Minibinder variants against the lipoyl-binding domain of glycine cleavage system H protein

A phenylalanine projecting from a short helix was the landmark of this site on the target, the lipoyl-binding domain of glycine cleavage system H protein from Nitratidesulfovibrio vulgaris. All structures and binding outcomes here were computed, not measured.

Target sequence: EAVIGITQFAQEQLGDLTFVDLPAVGDTLATGQEMGSVESVKAASELYSPLAGTVSAVNDALSGAPELVNQSPYTDGWMVRVK

Starting 94-residue minibinder: SELFLAIFVFESDDGKWLLVNFVRATPKALEKVIKIHEKLVEEYKDKVKNVSEEKLLKLFDEFLKKFVEKVKKKLEEDGDLDFVVLPLVWIEIQ

The predicted pose of the binder on its target:
């Protein structure tokens, strides 16, 4: 099982996030497949899956607290778990 | 001219962390990006050995900044303007 998120550098480039759109639990992903998006007041970007697998969990906290990605991109700001 | 999505991976020494870069560009531009990525991997492969997780993530951040800067600089100087470097993704293997 793997956990996926964006890097410290990526969240710095995007700025303060206002919205995170993630796939649903049970979705299948292919490597390079668009799996969601992030938005800030400054920019928006697509998220692509780095590996193939089935979504086993998503970080539900990001709907109400997208700033977790900015504050703790490697920990509380995690996005998707894939098996 | 059609754009292709290429995926570039830099793996931690223990394989627990993967740093993944997506670049959408023409095949000609991607050949240049491949060379940049290979050179940076050679620069960092020994630096990431036997380091703490905290240090590794800082080295990943440093690598990513250099990668984006070098790709943009090379492609813009050469007039290969049809490119996008997409948000950088980390993977932690459980």
């Amino acid at each position: 099982e793997a956990v996926i998120g964006i890097t410290q550098f990526a969240q710095e480039q995007l700025g303060d996030l206002t919205f995170v759109d993630l796939p649903a639990v049970g979705d299948t992903l292919a490597t390079g497949q668009e799996m969601g998006s992030v938005e800030s007041v400054k920019a928006a970007s697509e998220l692509y899956s780095p590996l193939a697998g089935t979504v086993s969990a998503v970080n539900d906290a990001l709907s109400g607290a997208p700033e977790l990605v900015n504050q703790s991109p490697y920990t509380d700001g995690w996005m998707v778990r894939v098996k | 001219s059609e754009l292709f999505l290429a995926i570039f991976v830099f793996e931690s020494d223990d394989g627990k962390w993967l740093l993944v870069n997506f670049v959408r560009a023409t095949p000609k531009a991607l050949e240049k990006v491949i060379k940049i990525h290979e050179k940076l991997v050679e620069e960092y492969k020994d630096k990431v050995k036997n380091v703490s997780e905290e240090k590794l993530l800082k080295l990943f951040d440093e690598f990513l900044k250099k990668f984006v800067e070098k790709v943009k600089k090379k492609l813009e100087e050469d007039g290969d303007l049809d490119f996008v470097v997409l948000p950088l993704v980390w993977i932690e293997i459980q």

In the starting model, the binder's second helix lay against that phenylalanine, target Phe9. Its third strand and flanking loops paired with the target backbone between Glu1 and Thr7, while its first two strands faced target Tyr48 and Pro50. Each candidate was built on the best design so far and compared with it, and only improvements were carried forward.

The first candidate examined Phe22 to Gln, and predicted binding was diminished. On the binder's second strand, the phenylalanine had rested against target Tyr48, Ser49 and Pro50. Glutamine reached only Tyr48, and its hydrogen bond to that residue's backbone apparently did not repay the loss of the broad ring.

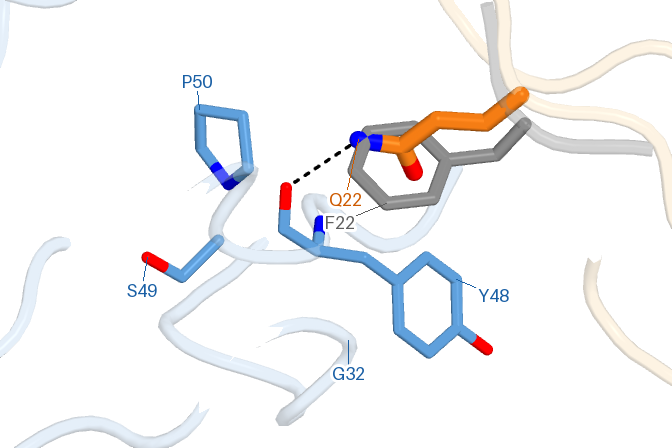
Binder Phe22 to Gln, with the old side chain gray, the new one orange, and target Gly32, Tyr48, Ser49 and Pro50 blue. In every panel, a dashed line is a polar contact in that particular model; the text counts only contacts that most of the models share.

Put simply, Glu92 to Trp left the binder predicted to stick about as before. This third-strand position kept its backbone hydrogen bond with target Val3 and added packing there, but binder Gln94 stopped packing against target Glu1 and Val3, perhaps cancelling the gain.

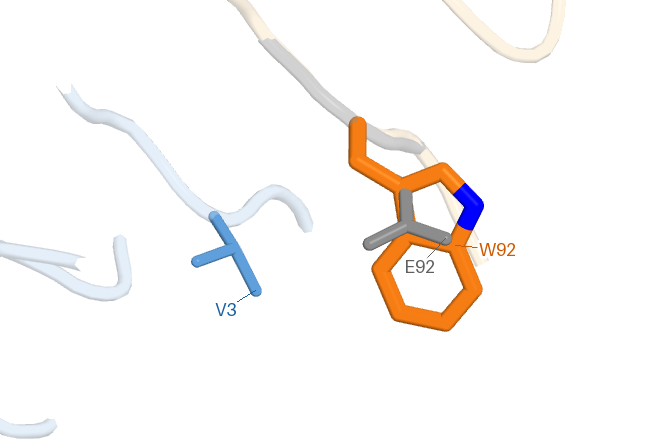
Binder Glu92 to Trp beside target Val3.

Relative to the best design so far, Ile91 to Trp seemed to disfavor complex formation in the model. Isoleucine had reached from the third strand to target Pro50 and Leu51, whereas tryptophan met Val3. Neighboring backbone pairing also changed, with binder Leu88 losing its bond to target Thr7, which suggested that the bulky ring displaced the strand.

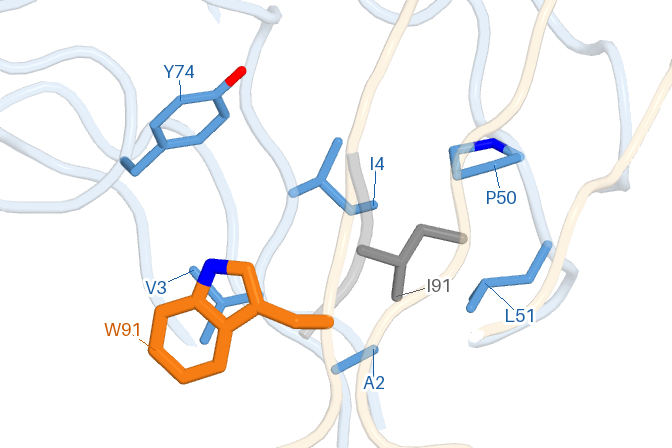
Binder Ile91 to Trp among target Val3, Pro50 and Leu51.

For Arg24 to Leu, the predicted change in binding was a decrease. The second-strand arginine had formed a salt bridge with target Glu46 and a hydrogen bond with Tyr48. Leucine, shorter and nonpolar, could supply neither and found no lasting contact.

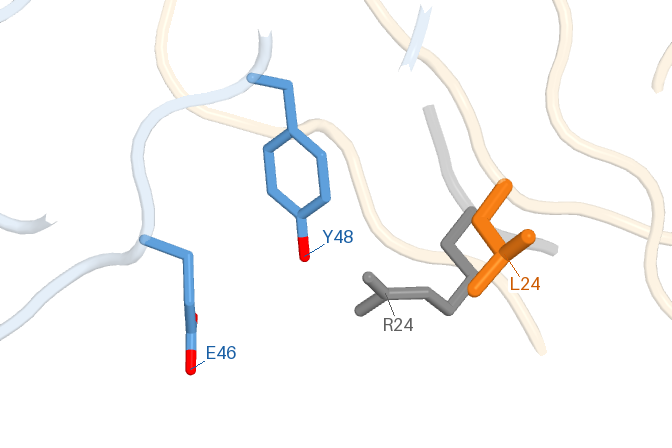
Binder Arg24 to Leu near target Glu46 and Tyr48.

I counted Ile7 to Met a winner for predicted binding. On the first strand, isoleucine had only grazed target Thr31 and Gly32, while methionine settled against Thr31 and Pro50, probably thanks to its longer, flexible chain. Contact with target Gly32 passed from binder Leu5 to Phe22. Met7 was carried forward.

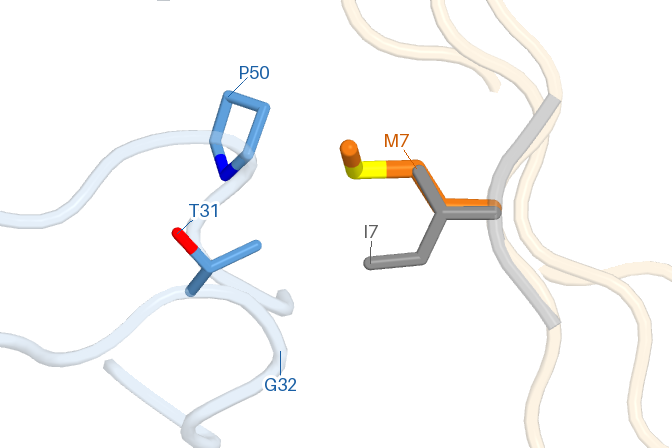
Binder Ile7 to Met with target Thr31, Gly32 and Pro50.

When Phe22 to Leu was examined, modelled binding was diminished. The ring had spanned target Gly32, Tyr48, Ser49 and Pro50, but leucine merely brushed Tyr48. Together with the glutamine result, this suggested a need for a broad aromatic surface that hydrophobicity alone could not meet.

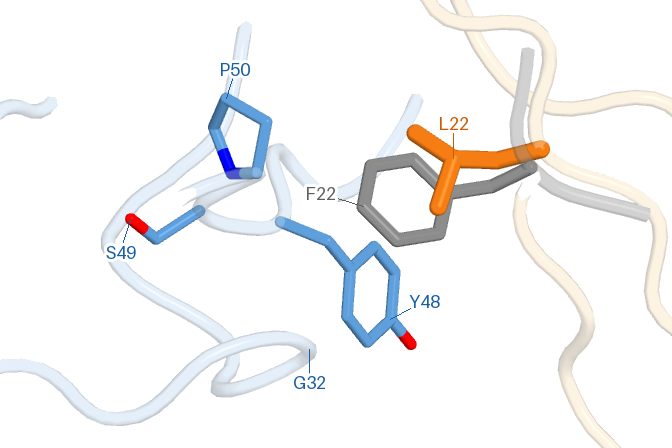
Binder Phe22 to Leu facing target Gly32, Tyr48, Ser49 and Pro50.

In short, Asp61 to Leu with Gln94 to Arg made the binder stick far less tightly in the prediction. On the second helix, leucine touched target Phe9 but gave up aspartate's hydrogen bond to that backbone and its contact with Gln8. At the binder's end, Arg94 brought positive charge close to target Arg81. Either mutation could have outweighed the relief of removing a negative charge near target Glu12.

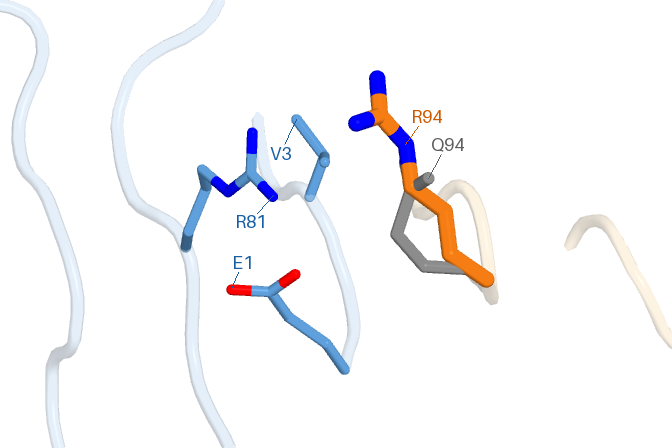
Binder Gln94 to Arg near target Glu1, Val3 and Arg81.

Against the best design so far, Leu64 to Asp with Ile91 to Val seemed to favor the modelled complex. Asp64, on the second helix, preserved the packing against target Thr7 and Phe9 and added a hydrogen bond to Thr7. The smaller Val91 retained target Pro50 but let go of Leu51. The new bond was a plausible benefit, although neither mutation was tested alone. Both were kept.

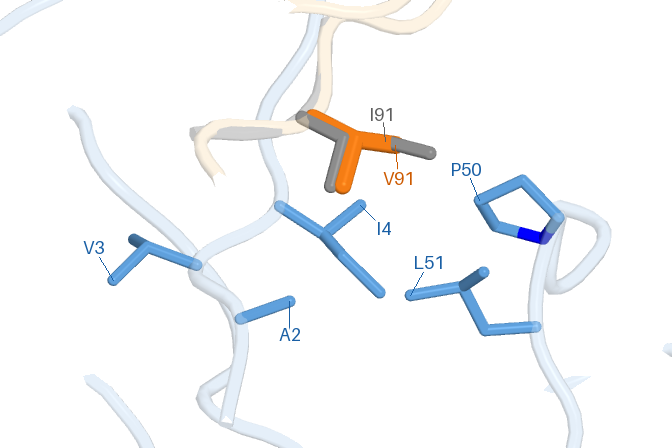
Binder Ile91 to Val among target Ile4, Pro50 and Leu51.

The computed binding change for Val20 to Tyr with Trp90 to Asn was a decrease. On the second strand, Tyr20 met target Pro50 as valine had. The third-strand tryptophan had nestled among target residues Val3 through Thr7, Pro73, Tyr74 and Trp78. Asparagine kept hydrogen bonds to the Gly5 and Ile6 backbone but packed only against Tyr74, making the emptied pocket the likelier cause.

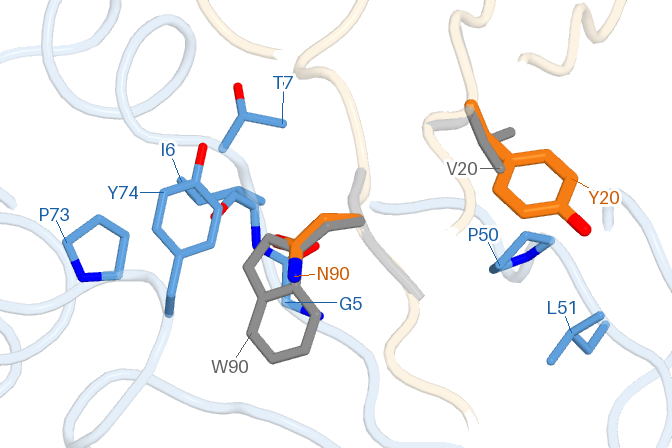
Binder Trp90 to Asn and Val20 to Tyr with target Gly5, Ile6, Pro50, Pro73 and Tyr74.

I rated Arg24 to Phe with Pro87 to Ser neutral for predicted binding. Phe24 lost the hydrogen bond to target Tyr48 and scarcely reached it. In the loop before the third strand, Ser87 exchanged proline's contacts with target Leu14 and Ser45 for a hydrogen bond to the Glu46 backbone. Loss and gain may have balanced.

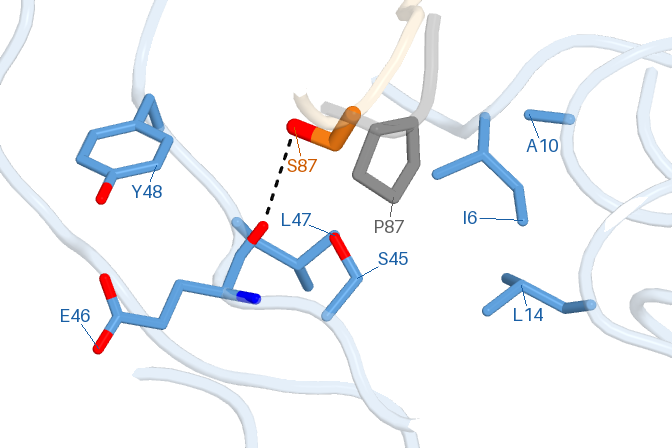
Binder Pro87 to Ser near target Leu14, Ser45 and Glu46.

Leu57 to Pro and Leu86 to Ile were examined together, and expected binding was diminished. Position 57 still touched target Tyr74, and loop position 86 still touched target Tyr48, so these contacts did not explain the result. Proline, lacking a backbone amide hydrogen, may have strained the second helix.

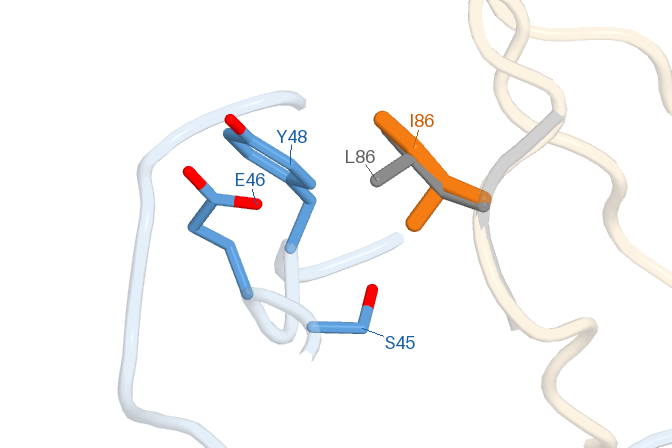
Binder Leu86 to Ile beside target Ser45, Glu46 and Tyr48.

Put simply, Lys65 to Arg with Val68 to Met left the modelled binder sticking much as before. Both second-helix positions stayed against target Phe9. Arg65 added a salt bridge with target Glu12, but surface charge pairs compete with water, which may be why no benefit appeared.

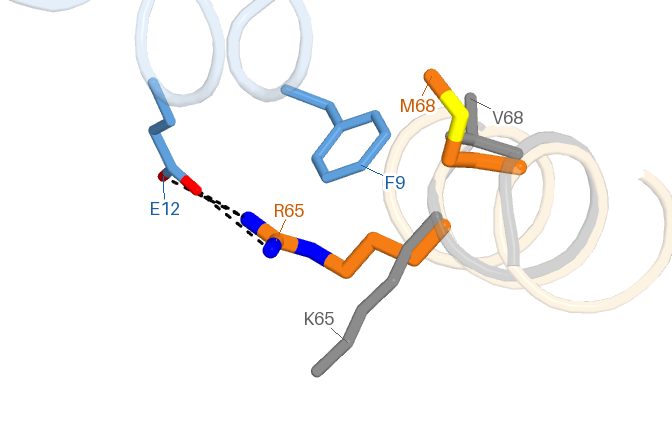
Binder Lys65 to Arg and Val68 to Met with target Phe9 and Glu12.

Compared with the best design so far, Phe22 to Trp with Leu57 to Phe seemed to leave predicted complex formation unaffected. Trp22 held on to target Tyr48 while trading Pro50 for Gly32, and Phe57 maintained the contact with target Tyr74. This fitted a preference for an aromatic ring at binder position 22.

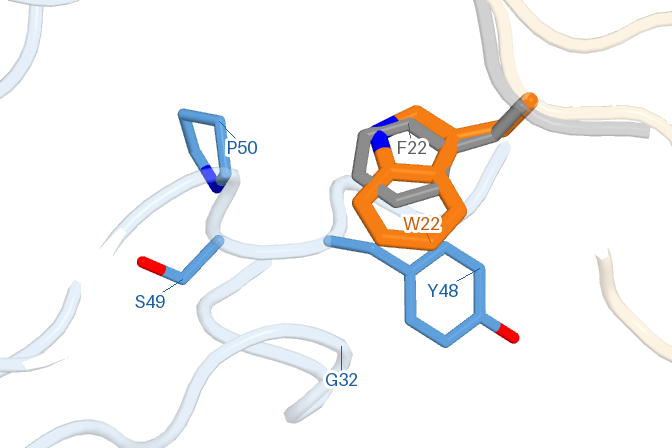
Binder Phe22 to Trp facing target Gly32, Tyr48, Ser49 and Pro50.

For Ile34 to Lys with Leu88 to Ser, the predicted change in binding was a large increase. Position 34, on the first helix, had no stable target contact in either form. In the loop, Ser88 kept the backbone hydrogen bond with target Thr7 but shed leucine's packing against Thr7 and Phe9. Binder Asp61 newly met target Tyr74, and binder Pro87 met target Leu47. The smaller residue may have let the interface settle, but the contacts did not account for so large an effect or show which mutation mattered. Both were carried forward.

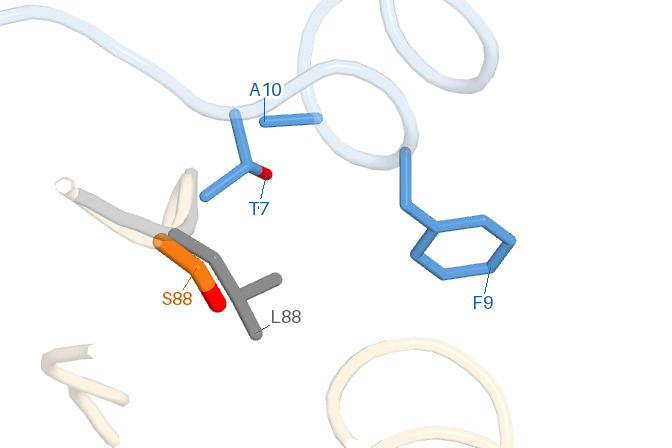
Binder Leu88 to Ser near target Thr7, Phe9 and Ala10.

I judged Ile93 to Ser neutral for computed binding. Both side chains only skimmed target Glu1 and Ala2 from the third strand, so there was probably little to lose.

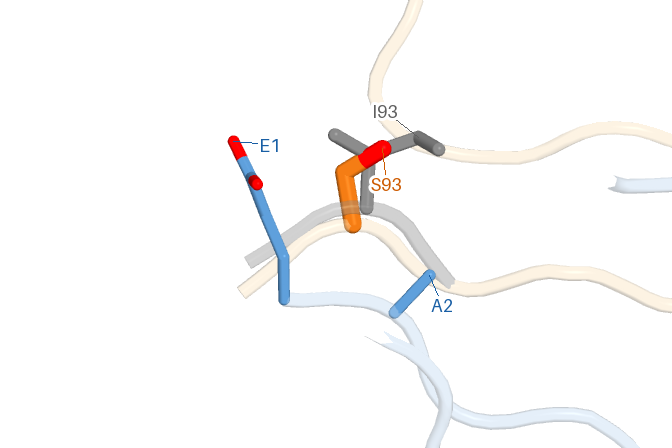
Binder Ile93 to Ser beside target Glu1 and Ala2.

The next candidate examined Asp64 to Glu with Glu92 to Met, and predicted binding was essentially unaffected. Glu64 preserved the hydrogen bond to target Thr7, suggesting that either acid could serve. Met92 added packing against target Val3, as tryptophan had, again without evident gain. Binder Asp61 switched its hydrogen bond from target Tyr74 to the Phe9 backbone.

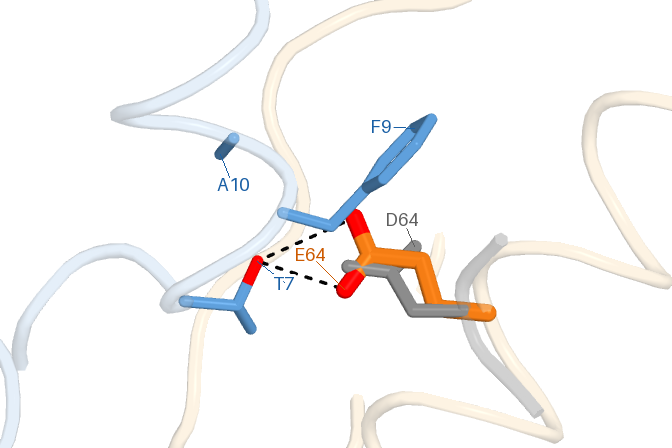
Binder Asp64 to Glu with target Thr7, Phe9 and Ala10.

In plain terms, Leu5 to Phe left the binder expected to stick about as tightly as before. The first-strand ring kept leucine's contact with target Tyr48 and extended to Gly32, apparently too small an addition to matter.

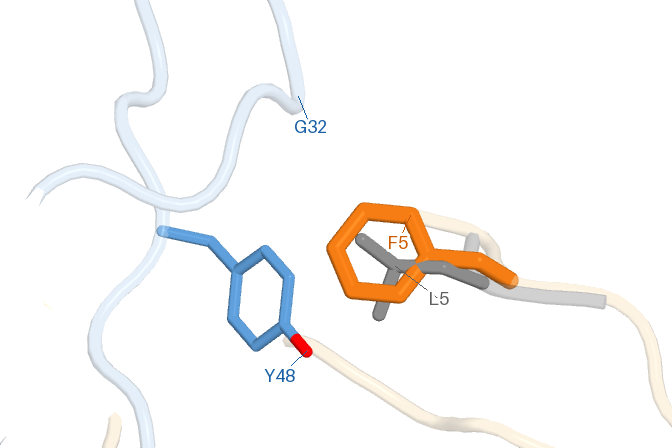
Binder Leu5 to Phe near target Gly32 and Tyr48.

The best design overall combined Ile7 to Met, Ile34 to Lys, Leu64 to Asp, Leu88 to Ser and Ile91 to Val. Its predicted binding was far better than that of the start, and its interface was modelled with confidence.

Final sequence: SELFLAMFVFESDDGKWLLVNFVRATPKALEKVKKIHEKLVEEYKDKVKNVSEEKLLKLFDEFDKKFVEKVKKKLEEDGDLDFVVLPSVWVEIQ

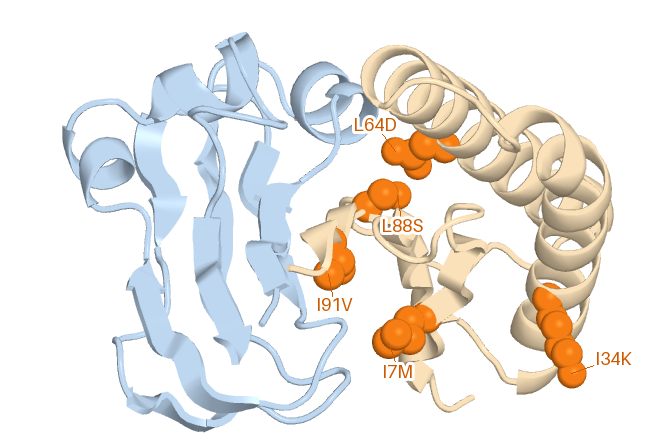
The whole final complex, with the target pale blue, the binder pale orange and side chains that differ from the start as orange spheres.

Taken together, the predictions favored a binder strand paired with the target backbone from Glu1 to Thr7, with Trp90 filling the pocket beside target Pro73, Tyr74 and Trp78, and a compact aliphatic residue at position 91. Over target Tyr48 and Pro50, they favored an aromatic ring at binder position 22, methionine's reach at 7 and a hydrogen-bonding arginine over leucine at 24. Around target Thr7 and Phe9, the preferred designs carried Asp61, an acid at 64 and a small serine at 88, along with Lys34 away from the interface, though all of that evidence came from paired mutations.

The predictions disfavored glutamine or leucine at binder position 22 and tryptophan at 91. With less certain blame, they also disfavored shrinking Trp90, placing proline in the second helix, and combining leucine at 61 with a positive charge beside target Arg81.